Q: What is the target, and where does the binder sit?

A: It is a VOC family protein from Corynebacterium, possibly just one domain. The binder, a nanobody, sits along a helix and touches nearby loop and strand residues. All structures and outcomes here are computed predictions, with no experimental measurements behind them.

Q: Here are the sequences, numbered sequentially along each chain, not by an antibody scheme.

Target: MPPTTRLNRGDLGFTANVDSPEEGEALYAQLAQDGGTAVMPFALAPWGDYFGVVEDKFGFRWNVTKQG

Starting nanobody: QVQLQESGGGLVQAGGSLRLSCAASGRTQIILIMGWFRQAPGKEREFVAAIRRLLGTTKYVDSVKGRFTISRDNSKNTVYLEMNSLKPEDTAVYYCGAQIPGYGRGYGPEDFAYWGQGTQVTVSS

Modelled complex:
């Protein structure tokens, strides 16, 4: 397993593509529960996807997306 | 780490209407589902309605469909239950509950981690 060099950058955060809006909602809320910070609420976006941004307890930003 | 406060209960004649409110405070970002339950004397607490905090999708017990409407105002961290066409059998203490990740996945009372103190609804004939 190679180490990551992107641990401290919001612009180098993670993208989680989920298979359903409910999975995205649950991942989003779990990261917030585990010490994270909500950055953008997970919801249906104007372009048709479900999208939200949550920062985890380590400072990494997660883009949680479900393509419409 | 979540506090819930119900309001809006009271005495109403059959056929009447009430609107219940549930205000959430504390770490509200962890809430997946806000739900309403009710408990009549001598009965177990039963599911009435729920709304997913982020997605906004709703679920109702069959006996209230078409009469009750659950809604949310996330800017106020508040959920509402509009109860129309009330019947004497709707008489109960109504409780607001919150489901968080990993606690439960169903709509039973055991699936909800945080509860309010309840508000009495009494429907007279």
């Amino acid at each position: 397993m190679p180490p990551t060099t992107r641990l401290n950058r919001g612009d180098l955060g993670f993208t989680a593509n989920v298979d359903s809006p409910e999975e995205g909602e649950a991942l989003y809320a779990q990261l917030a529960q585990d010490g994270g910070t909500a950055v953008m609420p997970f919801a249906l976006a104007p372009w048709g996807d479900y999208f939200g941004v949550v920062e985890d307890k380590f400072g990494f930003r997660w883009n949680v997306t479900k393509q419409g | 780490q979540v506090q819930l406060q119900e309001s809006g209960g009271g005495l109403v004649q059959a056929g009447g209407s009430l609107r219940l409110s549930c205000a959430a405070s504390g770490r509200t970002q962890i809430i997946l589902i806000m739900g309403w339950f009710r408990q009549a004397p001598g009965k177990e607490r039963e599911f009435v309605a729920a709304i997913r905090r982020l997605l906004g999708t709703t679920k109702y017990v069959d006996s209230v469909k078409g009469r009750f409407t659950i809604s949310r105002d996330n800017s106020k961290n508040t959920v509402y239950l509009e109860m129309n066409s009330l019947k004497p059998e709707d008489t109960a203490v109504y409780y607001c509950g919150a489901q968080i990740p990993g606690y439960g996945r169903g709509y039973g009372p055991e699936d909800f981690a945080y509860w309010g103190q309840g508000t009495q609804v009494t429907v007279s004939s």

The first step is L54G in the binder's CDR2. What happens?

A: Leu54 rests against target Glu25 and Tyr28. With glycine, the design is less likely to bind, by the model, so the start remains the parent sequence, the best so far and the basis for the next step. No reliable pose emerges, probably because glycine removes that packing and loosens the loop.

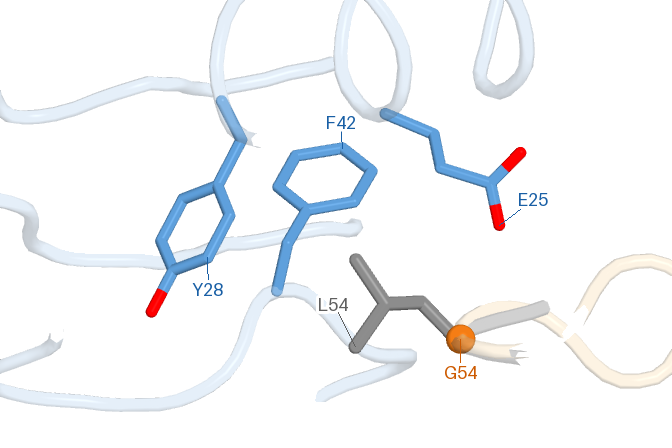
L54G near target Glu25, Tyr28 and Phe42, with the old side chain gray, the new one orange and target residues blue. Only one of the repeated predictions is pictured each time, with dashes for its possible hydrogen bonds; the text counts only contacts that most of the models share.

Q: What about P101L, in CDR3?

A: Pro101 touches target Ala29, Gln30 and Gln33. The model finds this replacement far more likely to bind, and it enters the parent sequence. Leu101 meets target Ala26 and Gln30, while binder Arg27 trades its hydrogen bonds to the target backbone for one to Gln33 and a salt bridge with Asp34. Leucine may cover the helix's small alanines better than proline can.

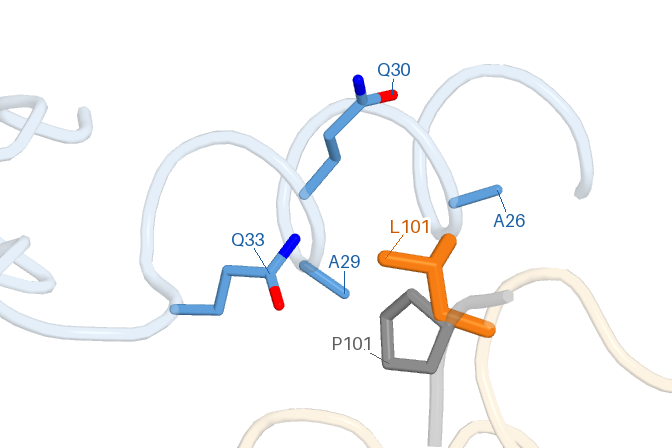
P101L beside target Ala26, Ala29, Gln30 and Gln33.

Q: And L55M, in CDR2?

A: Leu55 nestles among target Pro21, Glu22, Glu25, Phe42 and Tyr50, with a backbone hydrogen bond to Glu25. Binding is predicted to be about as likely, so leucine stays. Methionine loses that bond but keeps the same neighbours, suggesting that this partly aromatic patch accepts similarly sized nonpolar side chains.

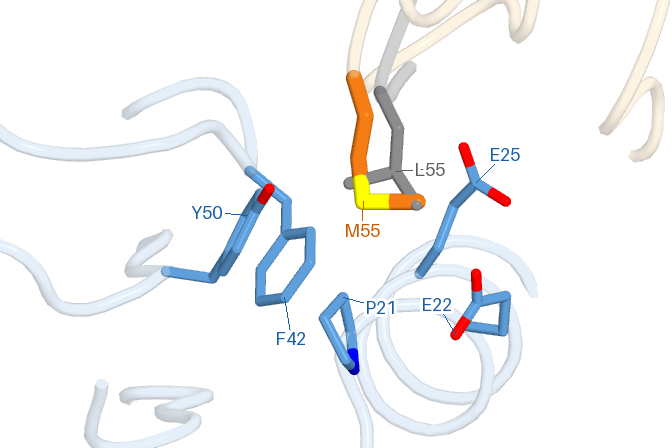
L55M among target Pro21, Glu22, Glu25, Phe42 and Tyr50.

Q: What does L101A do?

A: Leu101 contacts target Ala26 and Gln30. Shortening it leaves the design far less likely to bind, by the model, and leucine is retained. The pose is uncertain; alanine presumably cannot reach far enough across the helix.

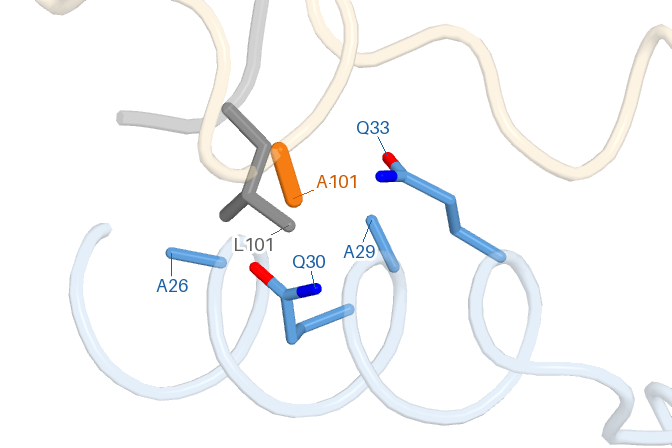
L101A beside target Ala26, Ala29, Gln30 and Gln33.

Q: How does L54Y fare?

A: Leu54 still lies against target Glu25 and Tyr28. The model rates the tyrosine variant far less likely to bind, and it is dropped. Tyrosine keeps both contacts, adds target Ala29 and makes a backbone hydrogen bond to Glu25, so the contacts do not explain the decline. Its rigid ring may fit awkwardly.

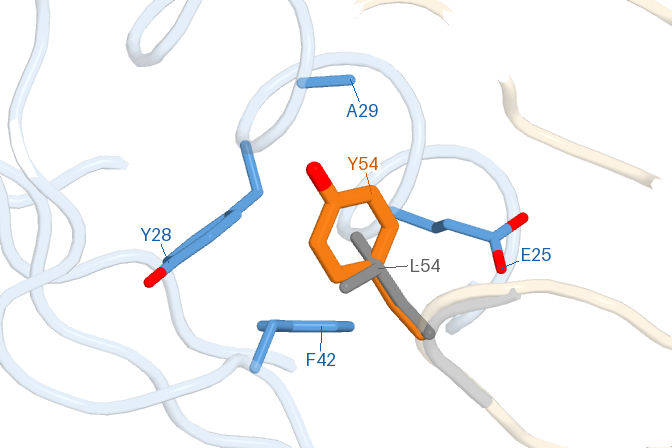
L54Y near target Glu25, Tyr28, Ala29 and Phe42.

Q: What about Q29Y and L32R together, in CDR1?

A: Binder Gln29 touches target Ala32, and binder Leu32 touches target Ala26. Predicted binding becomes far less likely, so neither is kept. The variant has no dependable pose. Tyrosine's bulk or arginine's charge could suit these alanines poorly, but their effects cannot be separated.

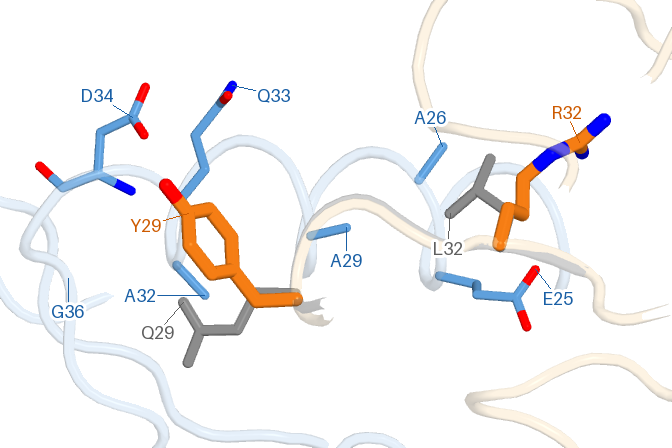
Q29Y and L32R laid onto the earlier pose, near target Glu25, Ala26, Ala32 and Gln33.

Q: And L32M with L55E?

A: Leu32 contacts target Ala26, while Leu55 occupies the patch around target Phe42 and Tyr50. This pair is far less likely to bind, by the model, and the parent sequence stands. No clear placement results. Glutamate might be repelled by target Glu22 and Glu25, though methionine could also contribute.

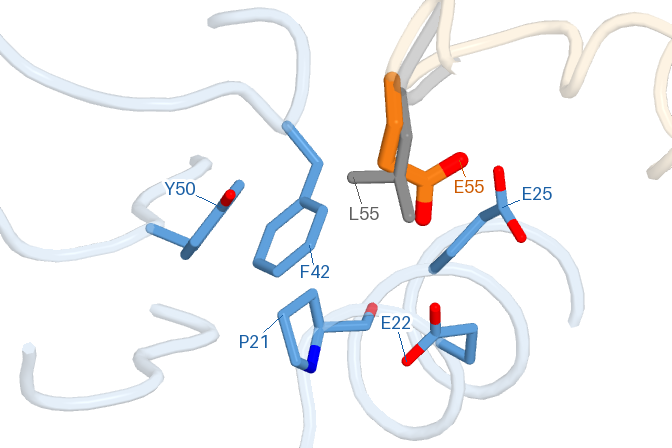
L55E laid onto the earlier pose, among target Pro21, Glu22, Glu25, Phe42 and Tyr50.

Q: What happens with L54M?

A: Leu54's partners are again target Glu25 and Tyr28. By the model, methionine makes binding more likely, and it joins the parent sequence. It keeps both partners and reaches target Ala29, which binder Leu101 now touches too. A flexible nonpolar chain plausibly supplies the packing that glycine lacks without tyrosine's stiff bulk.

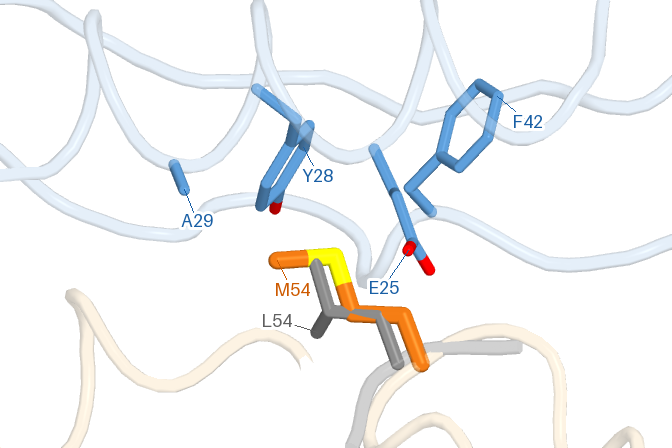
L54M near target Glu25, Tyr28, Ala29 and Phe42.

Q: How about R27K, in CDR1?

A: Arg27 forms a hydrogen bond with target Gln33 and a salt bridge with Asp34. The computed likelihood of binding is essentially unchanged, so the replacement is not adopted. Lysine keeps only the salt bridge, suggesting that the hydrogen bond matters little.

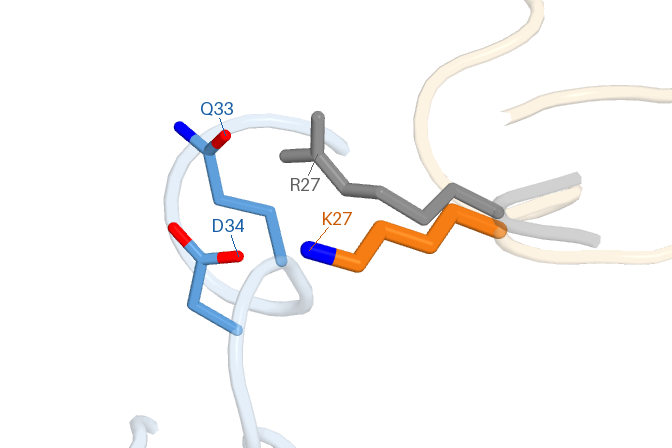
R27K beside target Gln33 and Asp34.

Q: What does L55I change?

A: Leu55 touches target Pro21, Glu22, Glu25, Phe42 and Tyr50. The variant is about equally likely to bind, by the model, and leucine remains. Isoleucine reaches the same residues, so the different branching seems tolerable.

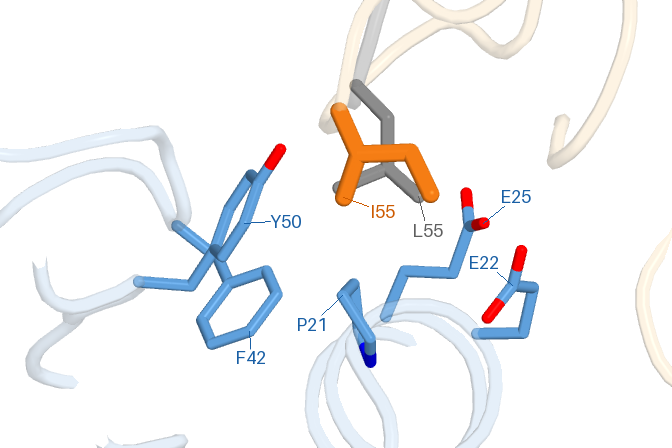
L55I among target Pro21, Glu22, Glu25, Phe42 and Tyr50.

Q: And L55F?

A: Leu55 starts in that same patch. With phenylalanine, the model judges binding far less likely, so the parent sequence is unchanged. There is no trustworthy pose to inspect, but the ring may be too broad for a space that accepts leucine, isoleucine and methionine.

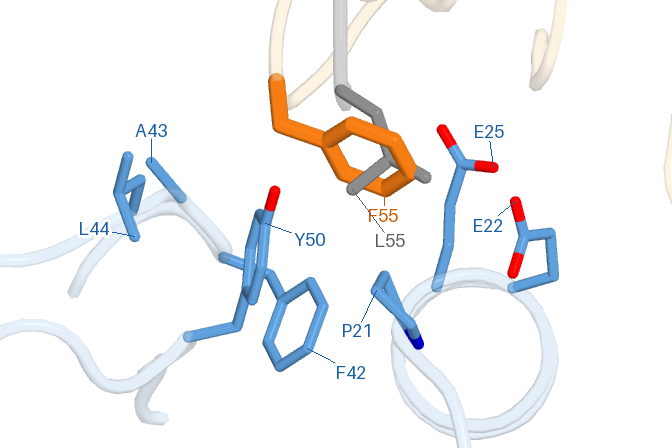
L55F near target Pro21, Glu25, Phe42, Ala43, Leu44 and Tyr50.

Q: What follows from L32P?

A: Binder Leu32 now lies against target Glu25 and Ala26. The proline design is far less likely to bind, by the model, and is set aside. Pro32 touches target Glu25 and Ala29, and binder Ile30 gains contacts. However, binder Leu101 loses target Ala26 and Ala29, and binder Arg27 loses its bond to Gln33. Proline may reshape CDR1 and shift the nanobody on the helix.

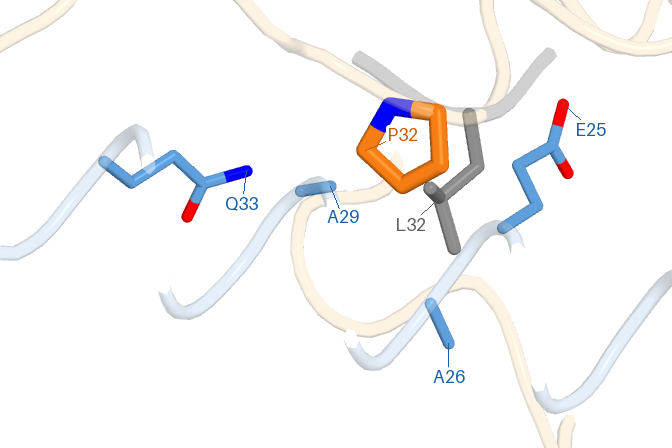
L32P beside target Glu25, Ala26, Ala29 and Gln33.

Q: What about R27K with Q29E?

A: Binder Arg27 engages target Gln33 and Asp34, and binder Gln29 leans on Gln33. Together the replacements make binding more likely in the model, and both are carried forward. Glu29 contacts target Ala32 and Gln33, Lys27 only grazes Asp34, and binder Arg52 loses contact with target Glu22. Since R27K alone is neutral on this parent sequence, Glu29's wider packing may be responsible, although it could depend on the lysine.

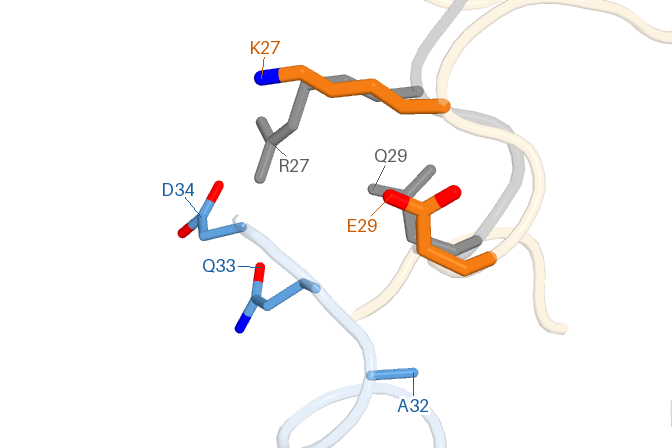
Q29E and R27K beside target Ala32, Gln33 and Asp34.

Q: How do L32D and L55F do together?

A: Leu32 touches target Glu25, as does Leu55 within its usual patch. The prediction is that this design is far less likely to bind, and it is discarded. Its pose is unresolved. Phenylalanine is already unfavorable alone, and aspartate may add repulsion from Glu25.

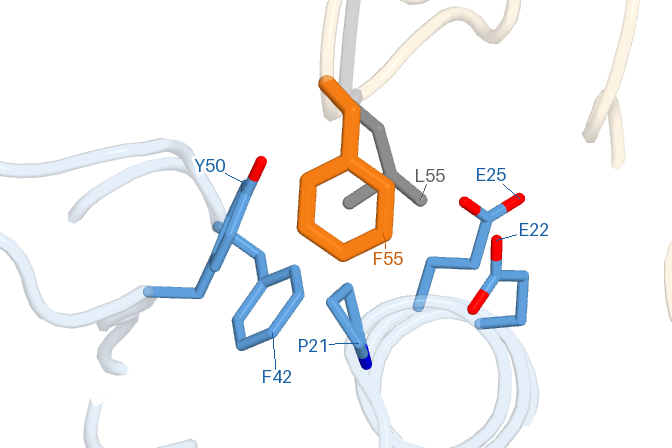
L55F laid onto the earlier pose, among target Pro21, Glu22, Glu25, Phe42 and Tyr50.

Q: What does L55I do in the present parent sequence?

A: Leu55 still meets target Pro21, Glu22, Glu25, Phe42 and Tyr50. Modelled binding is again about as likely, so leucine is kept. Isoleucine preserves those contacts, probably because its size matches. Elsewhere, binder Arg52 regains target Glu22 and binder Glu29 loses target Gln33.

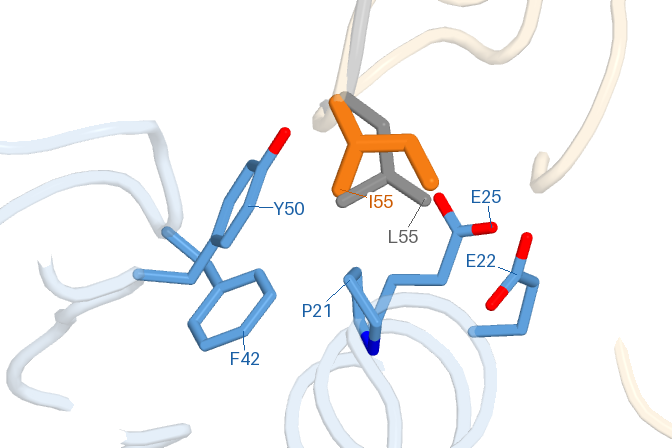
L55I surrounded by target Pro21, Glu22, Glu25, Phe42 and Tyr50.

Q: And L101D?

A: Leu101 covers target Ala26, Ala29 and Gln30. Aspartate makes the design far less likely to bind, by the model, and is not retained. No convincing pose appears; a short, charged side chain would probably shed water at a cost that these alanines cannot repay.

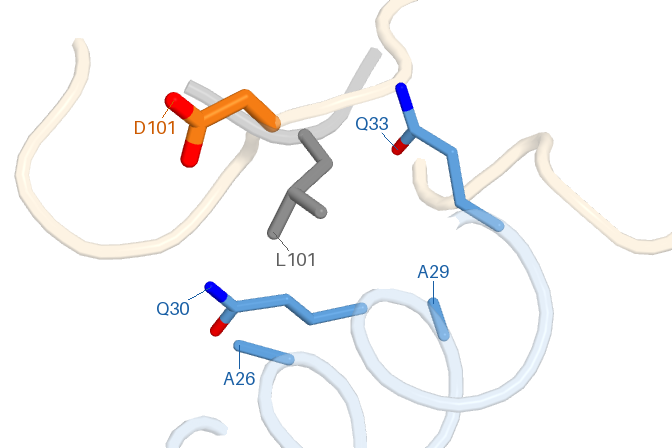
L101D beside target Ala26, Ala29, Gln30 and Gln33.

Q: What about L55F with L101F?

A: Leu55 fills the patch by target Phe42, and Leu101 spans target Ala26, Ala29 and Gln30. Binding is far less likely, the model predicts, so both leucines stay. Phe55 loses target Phe42, while Phe101 loses Ala29 and gains a backbone hydrogen bond to Gln33. Binder Met54 also loses Ala29, and CDR1's contacts shift. The rings may displace the nanobody, but Phe101's own effect is unknown.

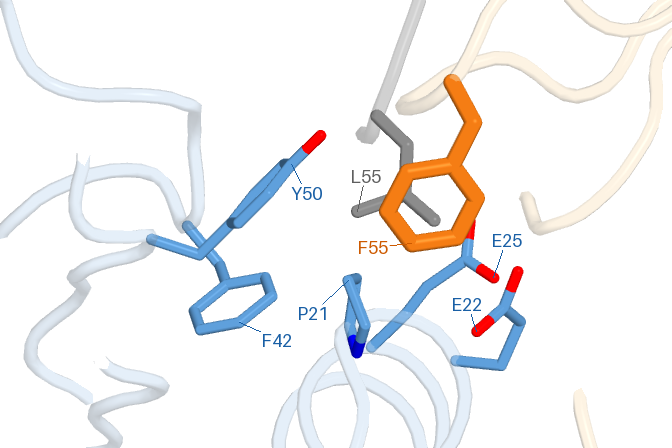
L55F among target Pro21, Glu22, Glu25, Phe42 and Tyr50.

Q: Which design is best overall?

A: The one carrying R27K, Q29E, L54M and P101L. By the model, it is far more likely to bind than the start, with moderate confidence in its interface.

Final sequence: QVQLQESGGGLVQAGGSLRLSCAASGKTEIILIMGWFRQAPGKEREFVAAIRRMLGTTKYVDSVKGRFTISRDNSKNTVYLEMNSLKPEDTAVYYCGAQILGYGRGYGPEDFAYWGQGTQVTVSS

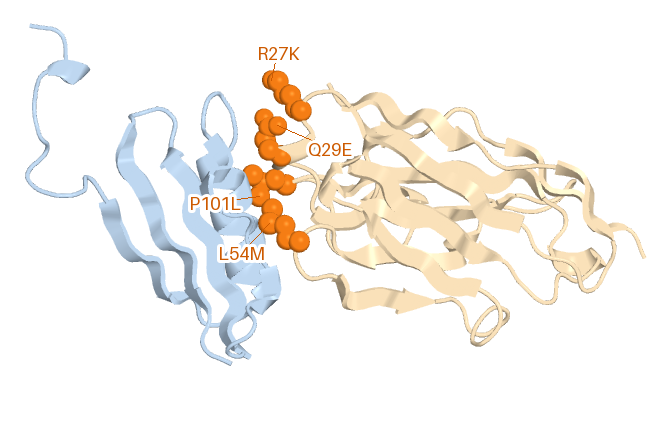
The final complex, with the target pale blue, the binder pale orange and side chains that differ from the start as orange spheres.

Q: What does this target want from a binder?

A: The predictions favor medium-sized nonpolar side chains along its helix. These are leucine at binder position 101 over target Ala26, Ala29 and Gln30; methionine at 54 against target Glu25, Tyr28, Ala29 and Phe42; and leucine, isoleucine or methionine at 55 by target Pro21, Phe42 and Tyr50. They also favor binder Glu29, paired with Lys27, near target Ala32 and Gln33. Binder Leu32 and Arg52 both meet target Glu25, the arginine through a salt bridge whose importance is untested.

They disfavor glycine or tyrosine at 54, phenylalanine at 55, proline at 32, and alanine or aspartate at 101. Charges at 32 or 55 also look risky, though that evidence comes only from paired replacements.